# Substitutions in an antibody Fv against a Coriobacteriia oxidoreductase

Target, an oxidoreductase from Coriobacteriia (possibly one domain of it): MADQKYALLVDYTYFSGNHAAEIACKEELGLPLDQFGIKEVEVGPFRKAEGSDGDAWEWFYIPCPTSIFSEHWGTGGDKAGQRPLAVQVEESASMYYGTLEEMQAKMAEFDRPMVLFQL

Starting Fv, with heavy (H:) and light (L:) chains each numbered sequentially: VH: EVQLVQSGAEVKKPGDSLKISCKGSGYTFTDYFIGWVRQKPGKGLEWMGIIFIGYNMIRYSPSSLGQVSISVDKSISTAYLQWSSLKASDTAMYYCARLPAMNEEIGSPNHYDYWGQGTLVTVSS VL: QSVLTQPPSVSAAPGQKVTISCSGSNSNIRSNYVSWYQQLPETAPKLLIYEDNERPSGIPDRFSGSKSGTSATLGITGLQTGDEADYYCGTFIIRKLEFVFGTGTKVTVL

Predicted starting complex, target first:
Amino acid sequence: MADQKYALLVDYTYFSGNHAAEIACKEELGLPLDQFGIKEVEVGPFRKAEGSDGDAWEWFYIPCPTSIFSEHWGTGGDKAGQRPLAVQVEESASMYYGTLEEMQAKMAEFDRPMVLFQL
Amino acid sequence: EVQLVQSGAEVKKPGDSLKISCKGSGYTFTDYFIGWVRQKPGKGLEWMGIIFIGYNMIRYSPSSLGQVSISVDKSISTAYLQWSSLKASDTAMYYCARLPAMNEEIGSPNHYDYWGQGTLVTVSS
Amino acid sequence: QSVLTQPPSVSAAPGQKVTISCSGSNSNIRSNYVSWYQQLPETAPKLLIYEDNERPSGIPDRFSGSKSGTSATLGITGLQTGDEADYYCGTFIIRKLEFVFGTGTKVTVL
Repeated sequence: MADQKYALLVDYTYFSGNHAAEIACKEELGLPLDQFGIKEVEVGPFRKAEGSDGDAWEWFYIPCPTSIFSEHWGTGGDKAGQRPLAVQVEESASMYYGTLEEMQAKMAEFDRPMVLFQL
Repeated sequence: EVQLVQSGAEVKKPGDSLKISCKGSGYTFTDYFIGWVRQKPGKGLEWMGIIFIGYNMIRYSPSSLGQVSISVDKSISTAYLQWSSLKASDTAMYYCARLPAMNEEIGSPNHYDYWGQGTLVTVSS
Repeated sequence: QSVLTQPPSVSAAPGQKVTISCSGSNSNIRSNYVSWYQQLPETAPKLLIYEDNERPSGIPDRFSGSKSGTSATLGITGLQTGDEADYYCGTFIIRKLEFVFGTGTKVTVL
């Protein structure tokens, strides 16, 4: 129980950059305007090979947990094991929270591009 | 001079834990990502995962997911590969290598430009 | 397709040319840059070619890379005994944030 590890699992291809997860986490924790529990970060741009279809560059908006998020939802946090509001608002099956084992199993279940954040 | 210096060779038994390291020097550590690459005896290179250091994100290969942990300590410019319980099948040479992070001056993470010298891990009963 | 297939081995006499193919798919090689690595016996791999056909400083121009559709090719001209090594193609698949290596090719100098 006290040594339980937790993770945030993100399918980053479905995020639009609307900042809903950032705002939800700020509201849940009562954070000031300049602090974030989750920060949506533009990852990229990545240059595609010559002759690729569409734009020459690709990038993703990825909701990244900060140390503030990890303090609350990580091992020993006051919200450990409780579903974050940010995960609830991203119910397009793009963000998951749980134990490290559960999130690793979830990631293995999908044939989708996902990143794992160990909290 | 850019260097990736890995920790020394390890001889372990099945069930042992292990943490090996890869220290970068001669460059701005957070301007690059670190990948881990495994090479089993007599076999080819196998990508294990990438840590996107500036984003604190990790991408694992299917064979590595749940089997190892990748981490970084930015304060000492060091990446780690860690097992909680080694198996005989983990016997391999382990390389770290860096990829350029996404910016116009450095390039894109399309290739490994510098490699560590490798850490030989031998797991035998 | 997440597999990059290379011939297991090629061989030629000193001074000759060898080519090494790397076969992939639309989702890896066609859309993403290819890189090539040389691994001399008992050493770490070394970058040989990046961005399909670019040579890093210090790599002689007898090493060349090319790409057509879903296949990439490494060419080595003026083959030398010091070129006897394993060669790997690789690509970073942007969409997946994953790297994949080819199956590897052993070059033997006869």

All structures and binding effects here are model predictions, so experiments might show otherwise.

## Step 1: H:Ser108Arg and L:Leu97Ser

With H:Ser108Arg and L:Leu97Ser, interaction with the target is predicted to be strongly disfavoured. In the parent, L:Leu97 of CDR-L3 packs against target Tyr12, Phe46 and Phe60, while H:Ser108 of CDR-H3 grazes target Phe46 and Arg47. The variant has no reliable pose. Serine may leave the aromatic patch uncovered, or arginine may crowd the interface.

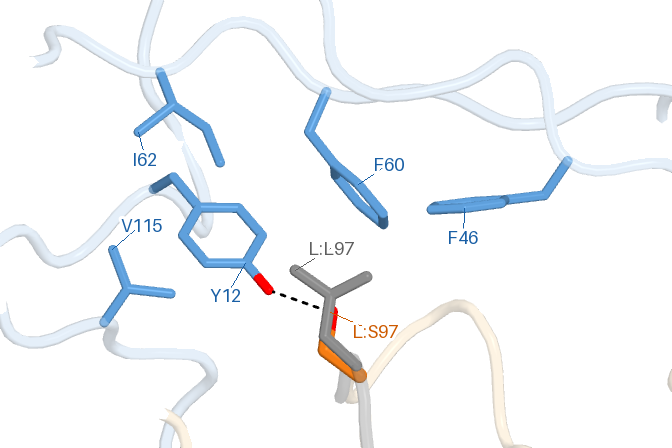
L:Leu97Ser near target Tyr12, Phe46 and Phe60, with the old side chain gray, the new one orange and target residues blue. In every panel, a dashed line is a polar contact in that particular model; some don't hold up in repeat predictions, and the text doesn't count them.

## Step 2: L:Phe92Val

L:Phe92Val improves predicted affinity and becomes the parent. The CDR-L3 ring rests on target Phe46, whereas valine makes no lasting contact. Elsewhere, H:Tyr55 trades target Val43 for Cys64, H:Met102 reaches Val43, and H:Arg59 gains a hydrogen bond to the target Arg112 backbone, though L:Ser31 loses one to target Ala49. Any benefit seems indirect.

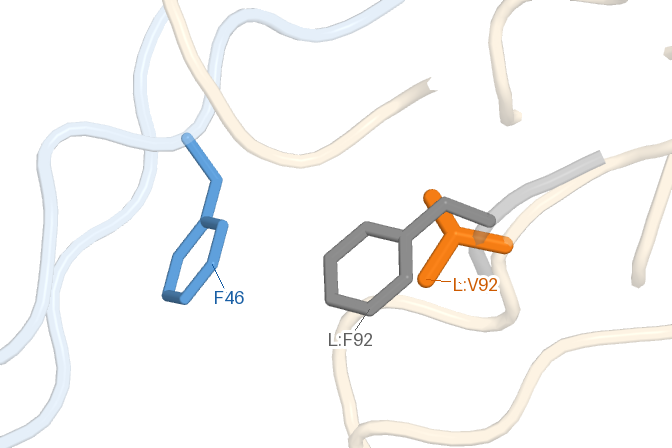
L:Phe92Val beside target Phe46.

## Step 3: H:Asn56Asp and L:Ser31Tyr

The H:Asn56Asp, L:Ser31Tyr variant is expected to bind far less strongly than the parent. H:Asn56 in CDR-H2 only brushes target Leu116 and Phe117, and aspartate adds a charge there without a partner. In CDR-L1, tyrosine replaces slight contact with target Ala49 and Ser52 by packing on Glu50. H:Arg59 loses its bond to target Arg112, but these changes hardly explain so large a drop.

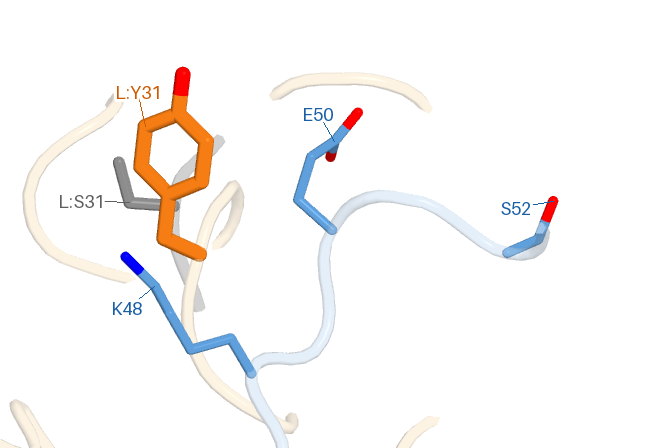
L:Ser31Tyr near target Lys48, Glu50 and Ser52.

## Step 4: L:Arg95Lys

Computed affinity after L:Arg95Lys is reduced. Both CDR-L3 residues hydrogen-bond to target Tyr12 through their backbone, but here only arginine packs against target Glu58 and forms a salt bridge with it. Losing that pairing probably outweighs a new hydrogen bond from L:Tyr33 to target Arg47.

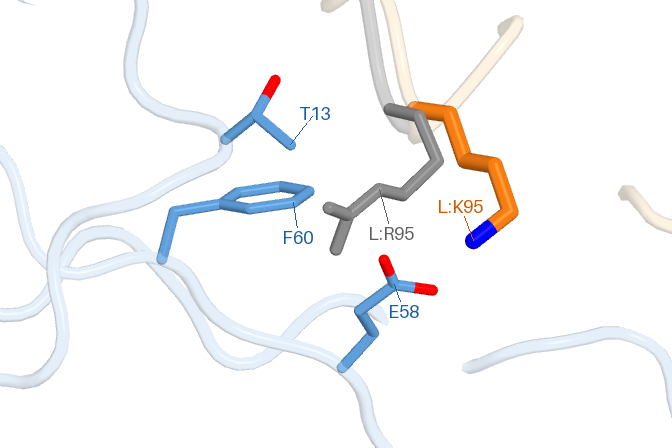
L:Arg95Lys near target Thr13, Glu58 and Phe60.

## Step 5: H:Arg59Phe and L:Arg95Tyr

Under H:Arg59Phe and L:Arg95Tyr, modelled binding is heavily disfavoured, and no dependable pose emerges. In the parent, H:Arg59 of CDR-H2 lies against target Met107 and hydrogen-bonds to the backbone of Arg112 and Met114. Phenylalanine cannot donate those bonds, nor can tyrosine form the salt bridge to target Glu58. Either loss could be responsible.

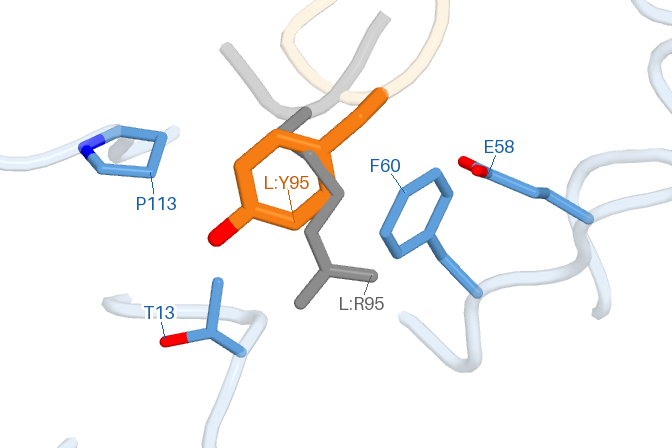
L:Arg95Tyr near target Thr13, Glu58, Phe60 and Pro113.

## Step 6: H:Met102Gly and H:Gly107Pro

H:Met102Gly with H:Gly107Pro raises predicted affinity, and both are carried forward. Within CDR-H3, glycine gives up methionine's contact with target Val43, which H:Phe52 and H:Met57 now cover. H:Gly107 has no stable contact, but proline packs against target Pro45, Phe46, Arg47 and Trp57, and H:Phe33 also reaches Phe46. Flexibility at one position and rigidity at the other may together fit the loop to the target.

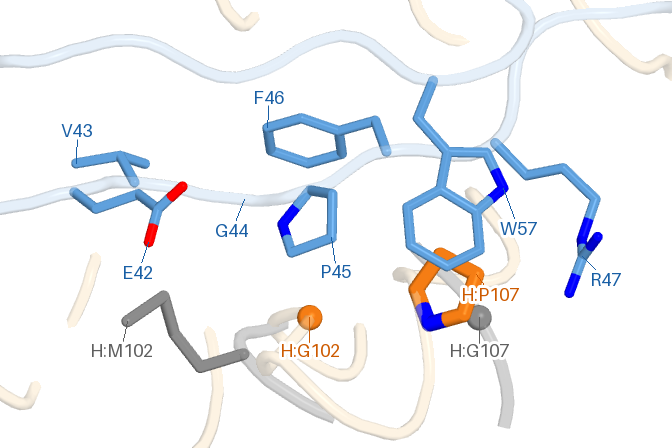
H:Gly107Pro and H:Met102Gly along target Glu42 to Arg47 and near Trp57.

## Step 7: L:Tyr33Phe and L:Leu97Thr

The L:Tyr33Phe, L:Leu97Thr variant appears, in the model, to bind much more weakly than the parent. Without its hydroxyl, the CDR-L1 ring keeps target Arg47 and Ala49 but loses Lys48. Threonine meets target Phe60 in place of leucine's Tyr12 and Phe46, and may be too small and polar for that patch. Farther away, H:Ile58 loses its backbone hydrogen bond with target Leu116.

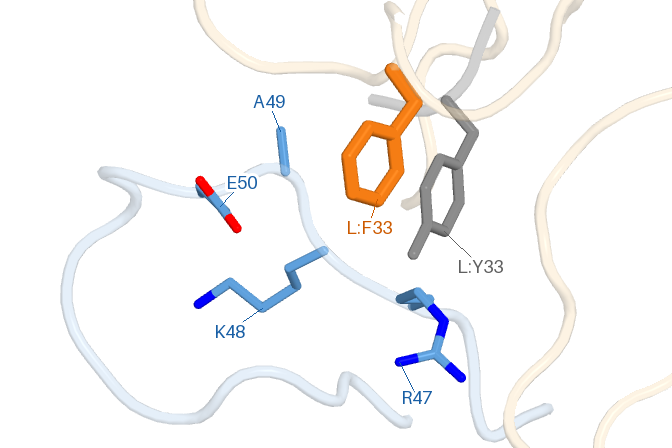
L:Tyr33Phe beside target Arg47, Lys48, Ala49 and Glu50.

## Step 8: L:Lys96Arg

After L:Lys96Arg, predicted affinity is lower. Lysine and arginine at this CDR-L3 position both form a salt bridge with target Asp111, so the contacts do not explain the decline.

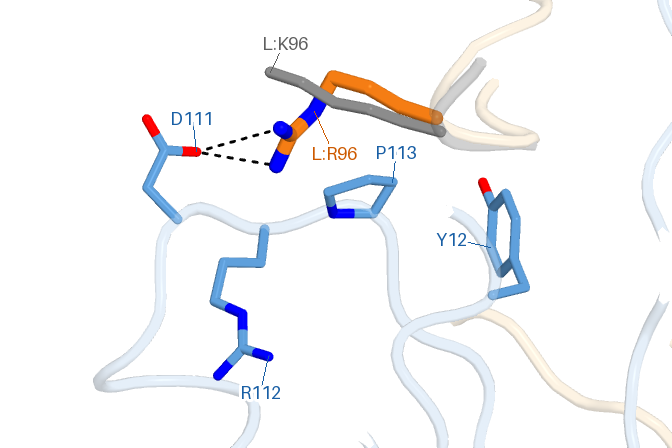
L:Lys96Arg near target Tyr12, Asp111, Arg112 and Pro113.

## Step 9: H:Phe33Asp, H:Ser108Val, L:Asn32Met and L:Lys96Thr

With H:Phe33Asp, H:Ser108Val, L:Asn32Met and L:Lys96Thr, interaction is predicted to be sharply disfavoured, leaving no trustworthy pose. Aspartate replaces a CDR-H1 ring that packs on target Phe46, and threonine removes the charge paired with target Asp111. Branched valine could disturb H:Ser108's backbone hydrogen bonds with target Pro45 and Arg47. L:Asn32 only skims target Ala49. No single cause can be isolated.

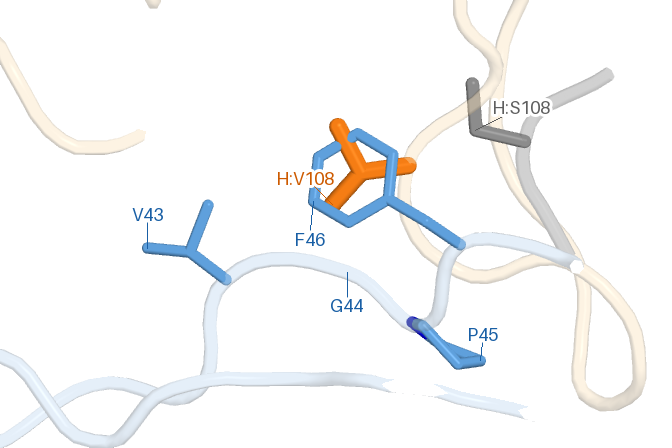
H:Ser108Val, laid onto the parent's pose, beside target Val43 to Phe46.

## Step 10: H:Tyr55His, H:Gly102Ala, H:Asn110Trp and L:Ser31Arg

H:Tyr55His, H:Gly102Ala, H:Asn110Trp and L:Ser31Arg together severely compromise computed affinity. Histidine in CDR-H2 keeps target Val41 but loses Cys64, and alanine makes no steady contact. Tryptophan in CDR-H3 forfeits asparagine's packing on target Phe46 and its bond to the Arg47 backbone. L:Arg31 leaves target Ala49 to bond with Arg47 and Glu58, but the pose shifts and H:Ile58 parts from target Leu116. The new bonds apparently cannot offset these losses.

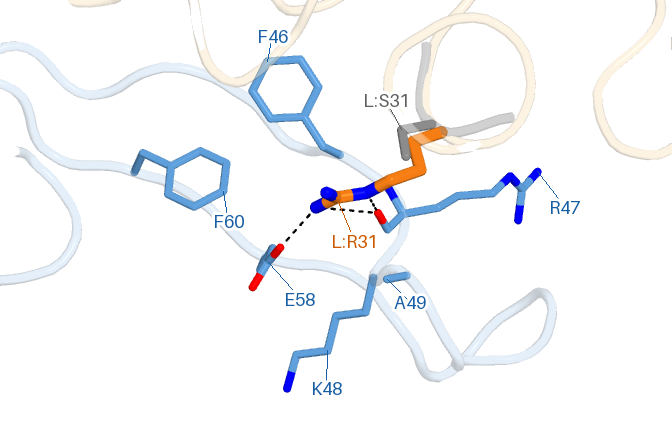
L:Ser31Arg near target Arg47, Ala49 and Glu58, with the parent laid onto the new pose.

## Step 11: H:Ile58Leu, H:Pro107Gln, H:Ser108Ala and L:Leu97His

The variant with H:Ile58Leu, H:Pro107Gln, H:Ser108Ala and L:Leu97His is expected to bind less strongly than the parent. H:Leu58 preserves the backbone bond to target Leu116, while histidine adds a hydrogen bond to target Tyr12 and packing on Val43. However, glutamine merely grazes target Pro45, and alanine loses serine's backbone bonds with Pro45 and Arg47. This loosening of CDR-H3 is the likelier cause.

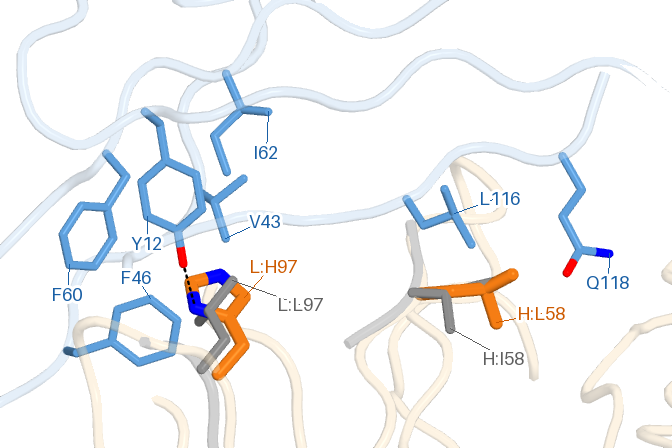
L:Leu97His and H:Ile58Leu with target Tyr12, Val43, Phe46, Leu116 and Gln118.

## Step 12: H:Gly102Pro, L:Ser31Ala, L:Ile94Arg and L:Lys96Val

Modelled affinity after H:Gly102Pro, L:Ser31Ala, L:Ile94Arg and L:Lys96Val is greatly reduced. L:Ile94 in CDR-L3 packs against target Phe46, Lys48, Glu58 and Phe60. Arginine abandons these and takes over the salt bridge to target Asp111, while L:Val96 meets Phe46 and Phe60 instead. This exchange of roles suggests that the loop sits differently. Proline, like glycine, makes little contact, and alanine loses serine's backbone bond with target Ala49.

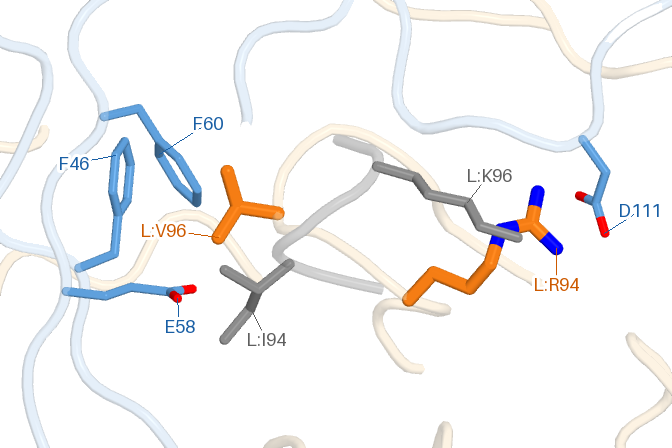
L:Ile94Arg and L:Lys96Val near target Phe46, Glu58, Phe60 and Asp111, with the parent laid onto the new pose.

## Step 13: H:Phe52Tyr, L:Val92Phe, L:Arg95Lys and L:Leu97Phe

Under H:Phe52Tyr, L:Val92Phe, L:Arg95Lys and L:Leu97Phe, predicted binding is favoured, making this variant the parent. L:Phe97 extends leucine's contacts with target Tyr12 and Phe46 to Val43, Phe60, Ile62 and Val115. Filling that hydrophobic patch plausibly helps, though its share is not isolated. H:Tyr52 keeps target Val43, and the restored L:Phe92 rests on Phe46 again. Unlike in step 4, L:Lys95 retains the salt bridge to target Glu58, so its effect seems to depend on its neighbours.

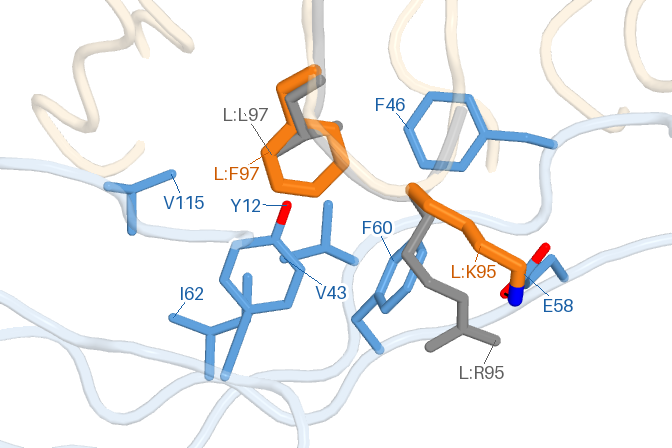
L:Leu97Phe and L:Arg95Lys with target Tyr12, Val43, Phe46, Glu58, Phe60, Ile62 and Val115.

## Step 14: H:Tyr52Val, H:Tyr55Ile, H:Asn56Ile and H:Met57Val

H:Tyr52Val, H:Tyr55Ile, H:Asn56Ile and H:Met57Val are predicted to compromise affinity badly. H:Val52 scarcely reaches target Val43, H:Ile55 loses Cys64, and H:Ile56 remains peripheral. H:Val57 gives up methionine's packing on target Ile62, Val115 and Phe117, and H:Ile58 loses its bond with Leu116. These branched side chains are hydrophobic but probably lack the reach CDR-H2 needs across the target's strands.

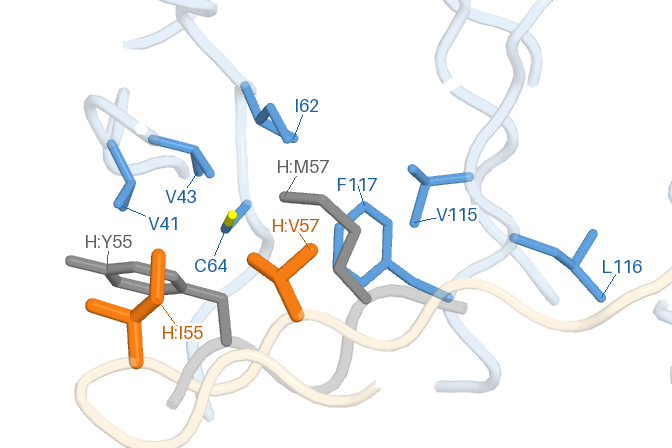
H:Met57Val and H:Tyr55Ile near target Val41, Ile62, Cys64, Val115 and Phe117.

## The resulting design

The best design comes from step 13 and carries H:Phe52Tyr, H:Met102Gly, H:Gly107Pro, L:Arg95Lys and L:Leu97Phe. It has a confidently modelled interface and is predicted to bind far better than the starting Fv.

Final sequence: VH: EVQLVQSGAEVKKPGDSLKISCKGSGYTFTDYFIGWVRQKPGKGLEWMGIIYIGYNMIRYSPSSLGQVSISVDKSISTAYLQWSSLKASDTAMYYCARLPAGNEEIPSPNHYDYWGQGTLVTVSS VL: QSVLTQPPSVSAAPGQKVTISCSGSNSNIRSNYVSWYQQLPETAPKLLIYEDNERPSGIPDRFSGSKSGTSATLGITGLQTGDEADYYCGTFIIKKFEFVFGTGTKVTVL

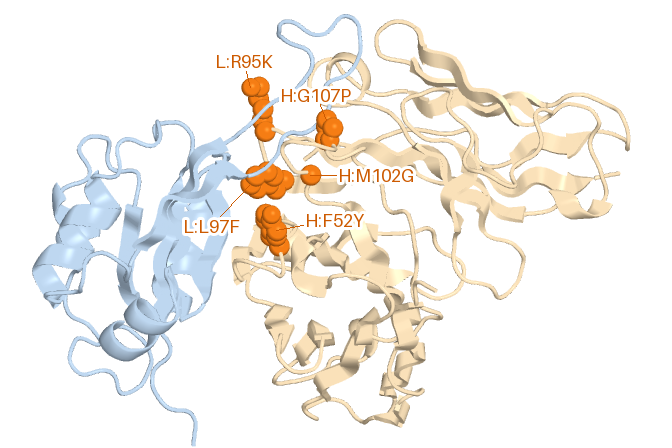
The final complex, with the target pale blue, the binder pale orange and side chains that differ from the start as orange spheres.

## What this target wants from a binder

The predictions favour hydrophobic cover around target Phe46, with a large ring at L:97, isoleucine at L:94 and phenylalanine at H:33. In CDR-H2, they favour aromatics at H:52 and H:55 and a long methionine at H:57, spanning target Val41, Val43, Ile62 and Val115. In CDR-H3, H:Gly102 and H:Pro107 accompany backbone bonding by H:Ser108 and H:Asn110 to the target's Pro45 to Arg47 stretch.

The favoured polar anchors are H:Ile58's backbone bond to target Leu116, H:Arg59 against the target backbone, a positive residue at L:95 that reaches target Glu58, and lysine at L:96 for target Asp111.

Avoid small polar residues at L:97, shortened CDR-H2 side chains, and changes that pull CDR-H3 or H:Ile58 off the target backbone. Most of these preferences come from combined substitutions, so their individual weights remain uncertain.